Designing a minibinder against a Paramecium phosphatase

The target is a protein-serine/threonine phosphatase from Paramecium: MGQFLSQPITQKLHEQQSNAILYCHTASMQGWRLQMEDAHIMKVDFREDISLFAVFDGHGGAGISNYLADNFLEALVQQPSFIGEDYTQALHDCFIHLDEMIKTNVAKNTFIGSTAVVALVVQKTLYVANLGDSRCLLMRDDETIELTKDHLPCNELARIRFAGGFVNEEGRLNGTLSVSRAFGDFEFKQEPLPANQQMVIAEPEIRKIKLSKEDKFLFLGCDGLFETMNSYKVMQFIGERLERGMEPPLILENLLDSSLAIDTTTGYGCDNMTAMLIQLHI

The starting binder has 68 residues: SEDDIEYTIFSIEVLIDVPSSGDPDFDADLALQRAREQGYRPTDKYAAKYDPETDEVSFLLDLEPGDQ

Folding the sequences together gives this model.
Amino acid sequence: MGQFLSQPITQKLHEQQSNAILYCHTASMQGWRLQMEDAHIMKVDFREDISLFAVFDGHGGAGISNYLADNFLEALVQQPSFIGEDYTQALHDCFIHLDEMIKTNVAKNTFIGSTAVVALVVQKTLYVANLGDSRCLLMRDDETIELTKDHLPCNELARIRFAGGFVNEEGRLNGTLSVSRAFGDFEFKQEPLPANQQMVIAEPEIRKIKLSKEDKFLFLGCDGLFETMNSYKVMQFIGERLERGMEPPLILENLLDSSLAIDTTTGYGCDNMTAMLIQLHI
Amino acid sequence: SEDDIEYTIFSIEVLIDVPSSGDPDFDADLALQRAREQGYRPTDKYAAKYDPETDEVSFLLDLEPGDQ
């Protein structure tokens, strides 16, 4: 399972969408991995003044991350809470519903899973939901604001131990999984317990933010972007280049290239990479 | 600043172990008391599990929203 290509795939796949207040760009790269298990959503104005952005970091296969990219939006808009304009509850209900749908529709492999970081923009209000260790960051004035906190096994010991699990010296759940929340990973959801008390859960943490003129850009990224640079360095990298007038596609290509390992010796910088930059003109 | 950002956590829990007394109501009361002594505000919802190797009962206690 740790097989790498003999040369990295460095071709970047780009996507761009915009409206009056959002200028959005995504770049993704397979890198050293044999498979591309990242997926994403970029849907500007899928309803009047409502936009959806997401990064899904798959593990054990691409099946769940691809399912999420294909089905998250439709599942979200069908939630009664979405129709009722309770967007925090709608995101919560959507995550729970989708994990059940994955269980019934995709579940031949209990070791496949995906993280998620989701940004929903309703007019000038931002809702960020996270599940796992993908991140959403906001540049407000000159300050990086972390809108997500990684779901690591060491941070959720009460639930894990109650469900009969353990966290090893490397921080892995039952010696294998490096996150404590994810879609899928059904081998960790088999206890005779409610879904929110399993070792791994699909219940997101959500932040609601009122955007203002001080908000310059958002960044969504999978954990591969943060192996060699912390969140603040990534945001500084982007912010400095925007100030110099560099175009977002080039900024993201340079970010991905700088994060890519020269070889596979250490294992760092060898993951799939997906970076999404959303400039704000509030 | 604080008015601009709301944080929603749908589940907040703490794990408290107590020696098994053989009386589940007594054990639950002790777990709730120990949680309060540690500064938590548990609700009346909890799950419990007995461990025969340690002769302890583990309580997974739901906490009131707004705890830290």

The site on the target includes a strand running from Glu205 to Lys210, a helical patch bearing Ala158, Arg159 and Phe162, and another bearing Thr88 and His92. Loops add Arg181, Asn196, Gln197 and Glu203. All structures and outcomes here are computed, and binding has not been measured. The starting binder has no reliable placement on this surface.

The first design carries Tyr7Trp, in the binder's first strand, and is predicted to stabilize the complex. The binder now takes up a defined position, with Trp7 against target Lys149 and Arg207. The broad indole ring probably covers these long side chains better than tyrosine can. Trp7 is carried forward.

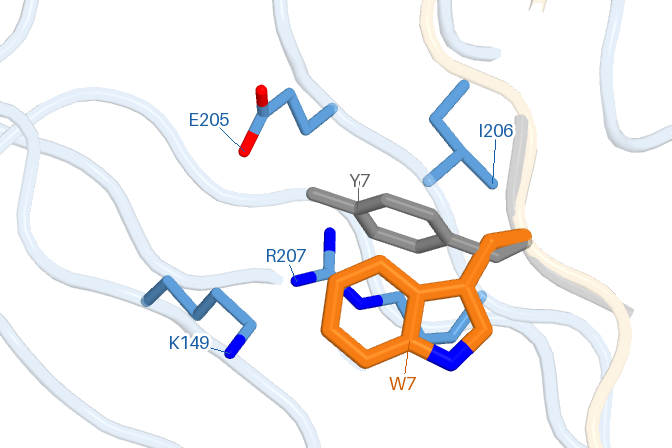
Tyr7Trp, with the old side chain in gray, the new in orange, and target Lys149, Glu205, Ile206 and Arg207 in blue. Here and below, any dashes link polar atoms that lie close in one sampled model; only those that persist from model to model count as bonds in the text.

Glu13Asp, in the second strand, is predicted to destabilize the complex relative to the best design so far. Either acid only grazes target Ala158 and Arg159, but the shorter one no longer reaches Asn196, and binder Phe10 and Ser11 lose their contacts with target Glu203. The cost may therefore arise in the neighboring loop. Glu13 stays.

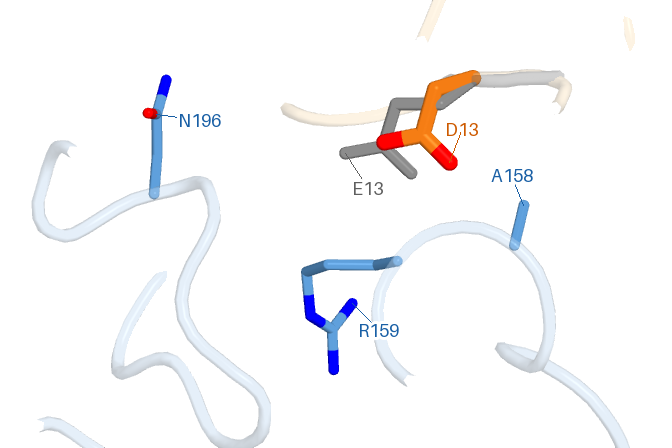
Glu13Asp beside target Ala158, Arg159 and Asn196.

Combining Trp7Tyr with Lys49Gly, in the third strand, is predicted to destabilize the complex greatly. The binder loses its defined position. Besides giving up the indole, it sheds a lysine that lay against target Phe162 and hydrogen-bonded to its backbone. Glycine may also loosen the strand, though the two effects cannot be separated. Neither mutation is kept.

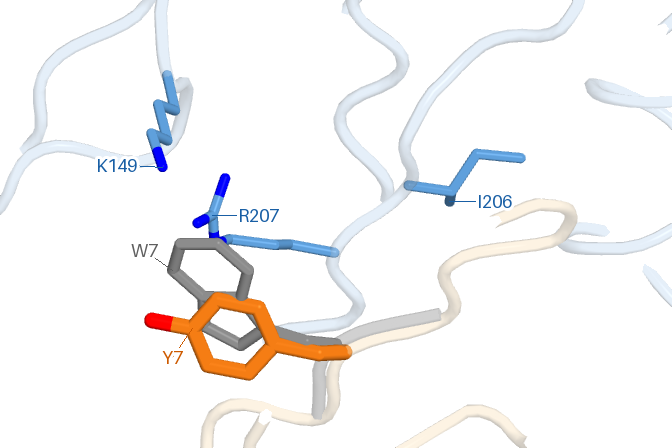
Trp7Tyr with target Lys149, Ile206 and Arg207.

Leu60Glu, in the fourth strand, brings a large predicted destabilization. Leu60 nestles among target Ala158, Arg159, Phe162 and Gln197, whereas the mutant cannot be placed reliably. Burying a carboxylate against alanine and phenylalanine is probably costly, even with an arginine nearby. Leucine remains.

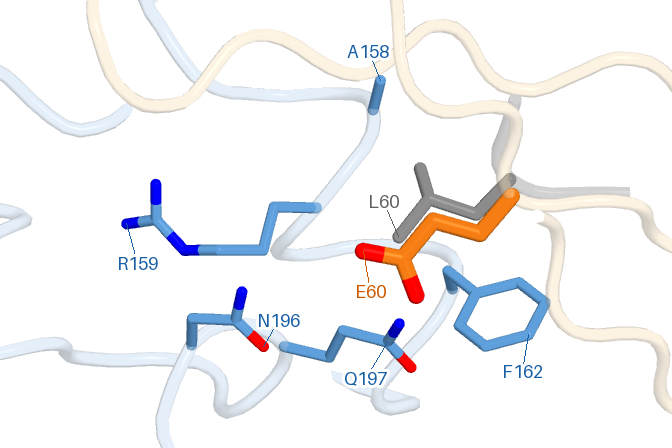
Leu60Glu, laid onto the earlier design's pose, with target Ala158, Arg159, Phe162 and Gln197.

The next design combines Glu2Trp, Ile9Lys, Ser11Glu and Phe59Tyr, and is predicted to destabilize the complex severely. Previously, binder Glu2 touched target Ile145, Ile9 rested on target Glu205, and Ser11 hydrogen-bonded to target Glu203, while Phe59 had no consistent partner. Now no clear arrangement emerges. Repulsion between the new Glu11 and target Glu203 is one possible cause. All four are dropped.

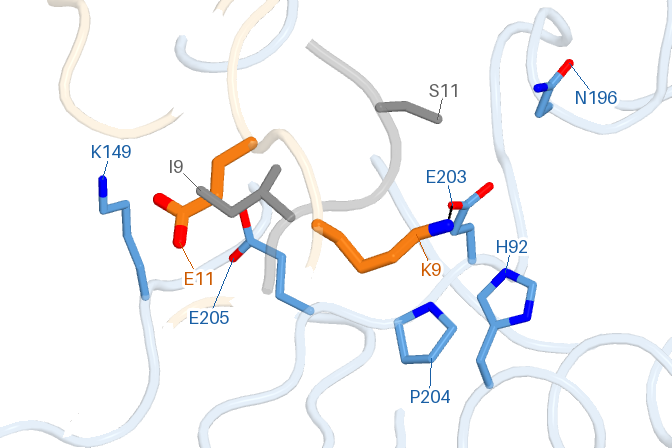
Ile9Lys and Ser11Glu with target His92, Lys149, Asn196, Glu203 and Glu205.

Leu60Met is predicted to destabilize the complex. Although methionine is hydrophobic, the binder's position again becomes uncertain. Together with the glutamate result, this suggests that the patch around target Phe162 favors leucine's compact, branched shape as well as its nonpolar character. Leu60 is retained.

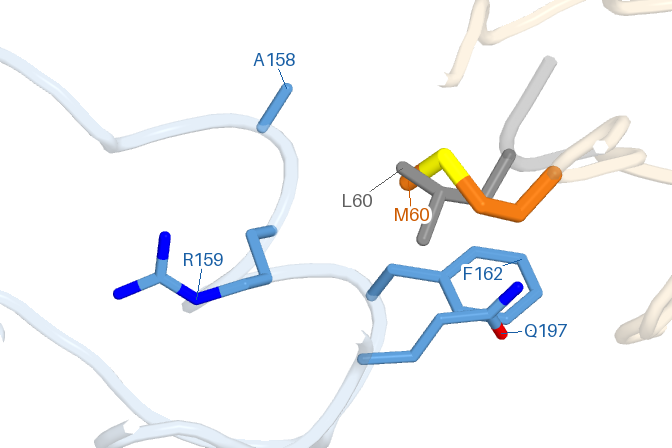
Leu60Met among target Ala158, Arg159, Phe162 and Gln197.

Asp4Ile, in the N-terminal loop, leaves predicted stability about the same. A salt bridge to target Arg140 gives way to a backbone hydrogen bond with Lys210. Binder Thr8 gains contacts with target Thr88, Ile206 and Lys208, while binder Ser1, Ile9 and Phe10 lose contacts. The changes appear to cancel, and Asp4 stays.

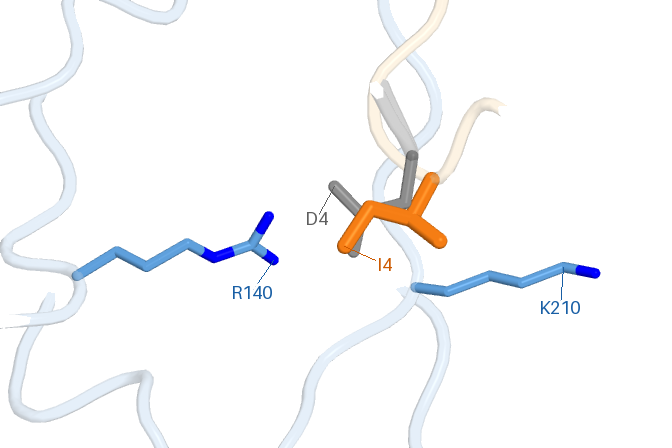
Asp4Ile with target Arg140 and Lys210.

Together, Ile9His and Glu13Phe are predicted to stabilize the complex. His9 hydrogen-bonds to target Glu205, where isoleucine only rested. Phe13 lies against target Arg159 and Gln197, plausibly covering a surface that glutamate hardly reached. The binder loop between them also gains hydrogen bonds to target Arg181 and Asn196. Either mutation may be responsible, and both join the best design so far.

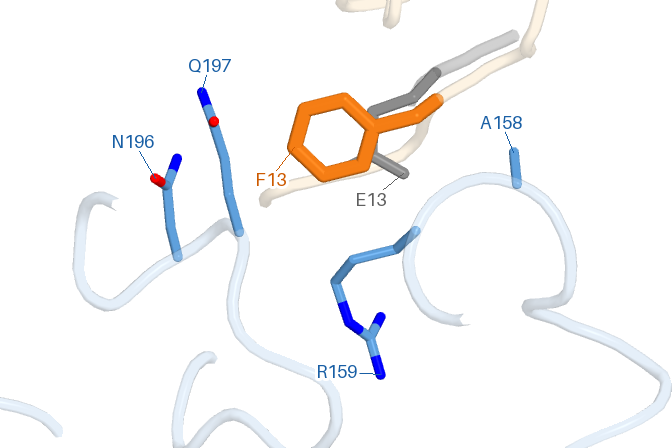
Glu13Phe with target Ala158, Arg159, Asn196 and Gln197.

For Asp4Gln with Glu6Asp, the prediction is a much less stable complex. Both positions keep their backbone hydrogen bonds, to target Lys210 and Lys208 respectively, but stop packing against those lysines, and the salt bridge to target Arg140 disappears. Since Asp4Ile gave up that bridge without a net penalty, the lost packing may matter here. The pair is discarded.

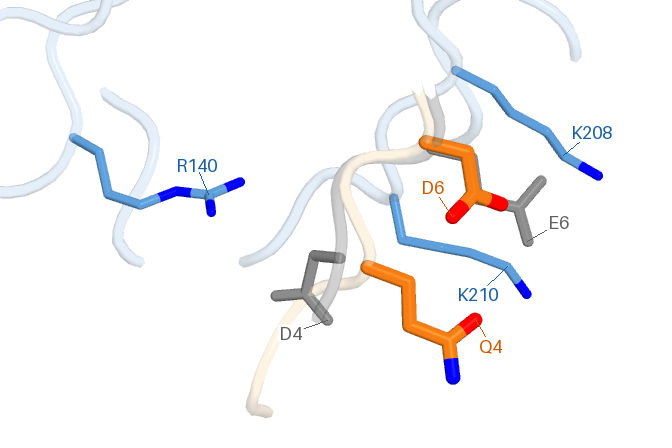
Asp4Gln and Glu6Asp beside target Arg140, Lys208 and Lys210.

Trp7Asn and Phe13Thr are jointly predicted to destabilize the complex sharply. Small polar groups replace the rings that lay on target Arg207 and on Arg159 and Gln197, and the binder no longer settles in place. They probably offer too little surface to these long side chains. Both rings stay.

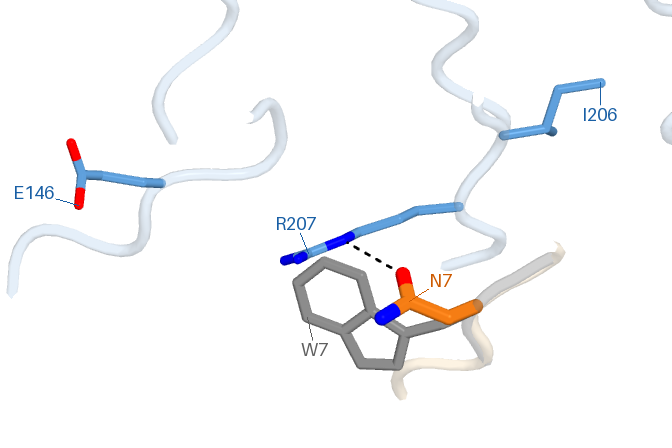
Trp7Asn with target Glu146, Ile206 and Arg207.

A design with Ile5Leu, Glu6Lys, Ala47Glu and Leu60Phe is predicted to be far less stable in complex. Binder Ile5 and Glu6 had contacted target Ile209 and Lys208, and Ala47 and Leu60 had both met target Phe162. The mutant has no dependable placement. Lysine beside lysine, charge against a ring and crowding at position 60 are all plausible causes. None of the mutations is kept.

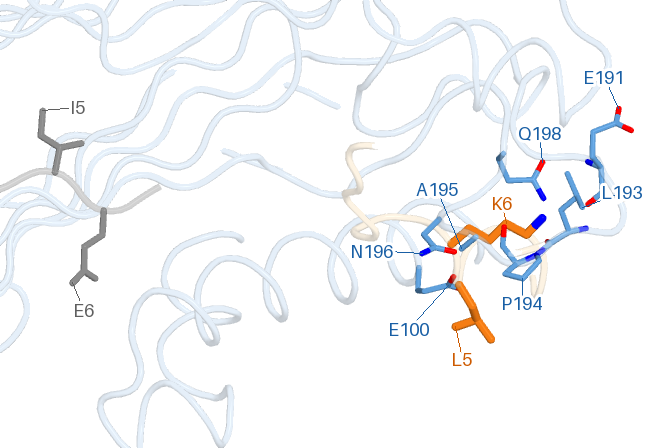
Ile5Leu and Glu6Lys, laid onto the earlier design's pose, with target residues including Glu100, Glu191, Leu193 and Asn196.

Thr8Tyr and Ala47Ser, in the first and third strands, are predicted to stabilize the complex. Tyr8 preserves the contact with target Thr88 and the backbone hydrogen bond to Ile206, and adds packing against Ile206 and Lys208. Ser47 still fits against target Phe162 and now hydrogen-bonds to Gln197. Nearby, binder Ser58 reaches target Phe162, and the loop at positions 10 and 11 trades backbone bonds to target Arg181 for bonding to Glu203. Each mutation seems to extend an existing fit, and both are carried forward.

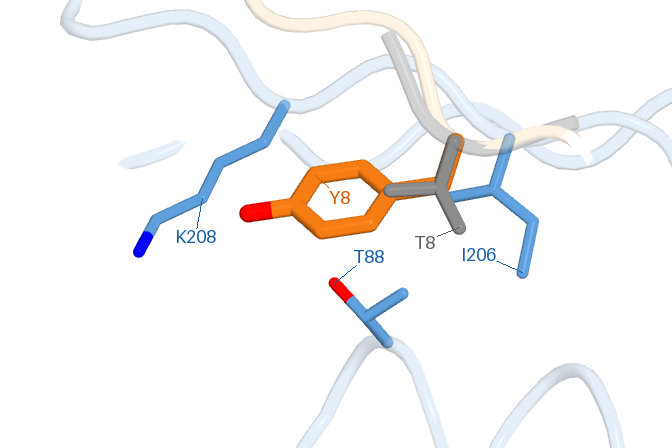
Thr8Tyr with target Thr88, Ile206 and Lys208.

Introducing Phe10Ile, Leu15Met, Ala48Phe and Lys49Ser is predicted to destabilize the complex greatly. Position 10 loses its packing against target His92, Glu203 and Ile206, making only a backbone hydrogen bond to Arg181. Ser49 lacks lysine's hydrogen bond to target Phe162, and binder Ser58 leaves that residue. Contacts at positions 15 and 48 hardly change, so the lost packing is a reasonable but unproven explanation. The set is dropped.

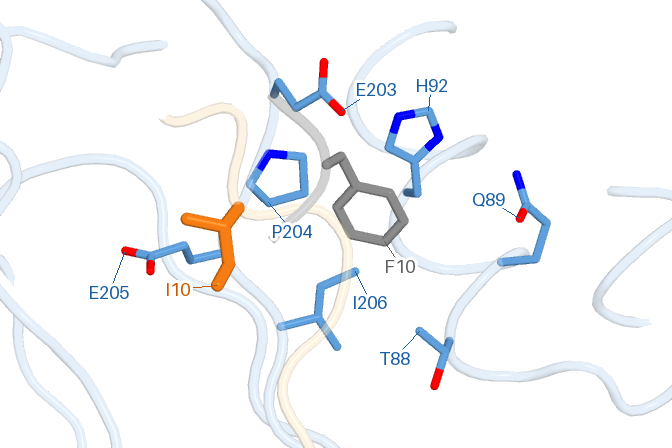
Phe10Ile with target Thr88, His92, Glu203 and Ile206.

His9Asp, Phe10Pro, Ser11Ala and Ile12Arg rewrite the loop leading into the second strand, and are predicted to stabilize the complex. Asp9 forms a salt bridge with target Arg181, though it sits close to the like-charged Glu205. Pro10 retains packing against target His92 and Glu203, and may stiffen the turn. Ala11 rests on Glu203 in place of serine's hydrogen bonds, and Arg12 makes no lasting target contact. Binder Tyr8 also reaches target His92, while Asp4 loses its backbone bond to target Lys210. All four enter the best design so far, their individual shares unknown.

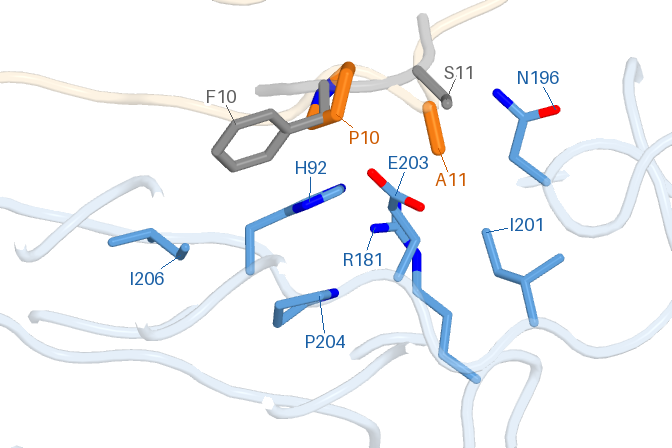
Phe10Pro and Ser11Ala with target His92, Arg181, Asn196 and Glu203.

Pairing Asp4Gln with Leu15Lys is predicted to destabilize the complex. Gln4 forfeits the salt bridge to target Arg140 and only brushes the target strand. Lys15 keeps leucine's contacts with target Ala158 and Phe162 but also meets Arg161, which may repel it. Binder Pro10 slips off target His92 as well. Neither mutation is adopted.

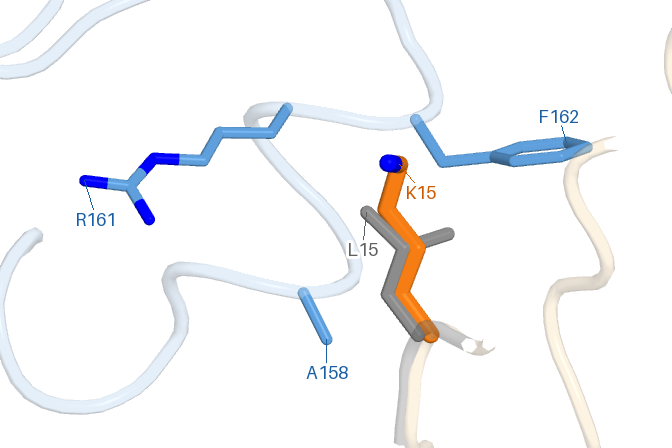
Leu15Lys beside target Ala158, Arg161 and Phe162.

With Glu2Leu and Lys49Gln, predicted stability is essentially unchanged. Position 2 loses only a glancing contact with target Ile145. Gln49 still lies against target Phe162 without bonding to its backbone, which suggests that this hydrogen bond is dispensable. The best design so far stands.

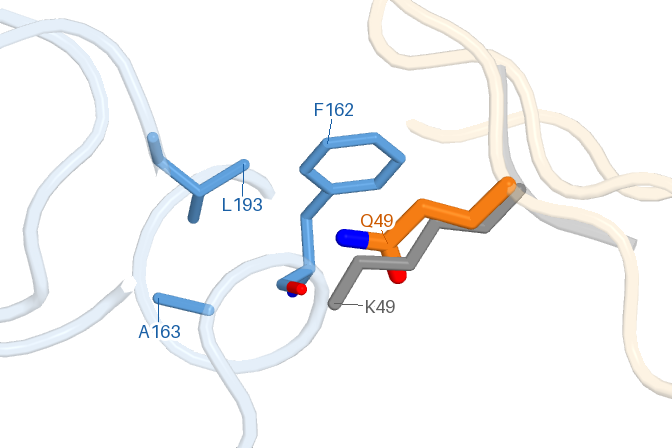
Lys49Gln with target Phe162, Ala163 and Leu193.

Gln38Glu, in the binder's helix, combined with Lys49Gln is predicted neither to stabilize nor to destabilize the complex appreciably. Position 38 has no persistent target contact in either form, and Gln49 again preserves the packing against target Phe162. These mutations are not carried forward.

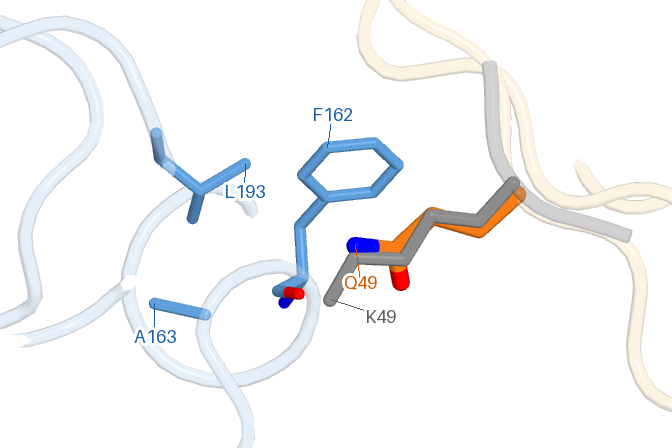
Lys49Gln beside target Phe162, Ala163 and Leu193.

The best design overall carries Tyr7Trp, Thr8Tyr, Ile9Asp, Phe10Pro, Ser11Ala, Ile12Arg, Glu13Phe and Ala47Ser. It is predicted to form a far more stable complex than the starting binder, with a confidently modelled interface.

Its sequence is: SEDDIEWYDPARFVLIDVPSSGDPDFDADLALQRAREQGYRPTDKYSAKYDPETDEVSFLLDLEPGDQ

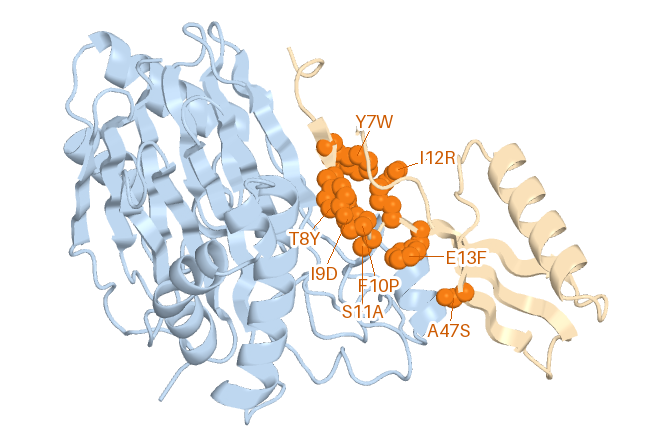
The final complex, with the target in pale blue, the binder in pale orange, and side chains that differ from the start as orange spheres.

The predictions favor a binder that pairs its first strand with the target's, through backbone hydrogen bonds from Glu6 and Tyr8 to target Lys208 and Ile206. Large side chains accompany this pairing: Ile5 on target Ile209, Tyr8 on target Thr88 and His92, and Trp7, the only gain shown by a lone mutation, on target Arg207. Acids at binder positions 4 and 9 meet target Arg140 and Arg181, and compact Pro10 and Ala11 fit against target Glu203.

At the helical patch, the predictions favor an aromatic residue at binder position 13 against target Arg159 and Gln197, leucines at 15 and 60 against target Ala158 and Phe162, and a small hydrogen-bonding residue at 47. Lysine or glutamine serves at 49. They disfavor replacing Leu60, even with methionine, and placing aspartate at 13. Less certainly, because these mutations came in groups, they disfavor small polar residues at 7 and 13, an acid at 11 facing target Glu203, and charge at 15 or 47 beside target Phe162.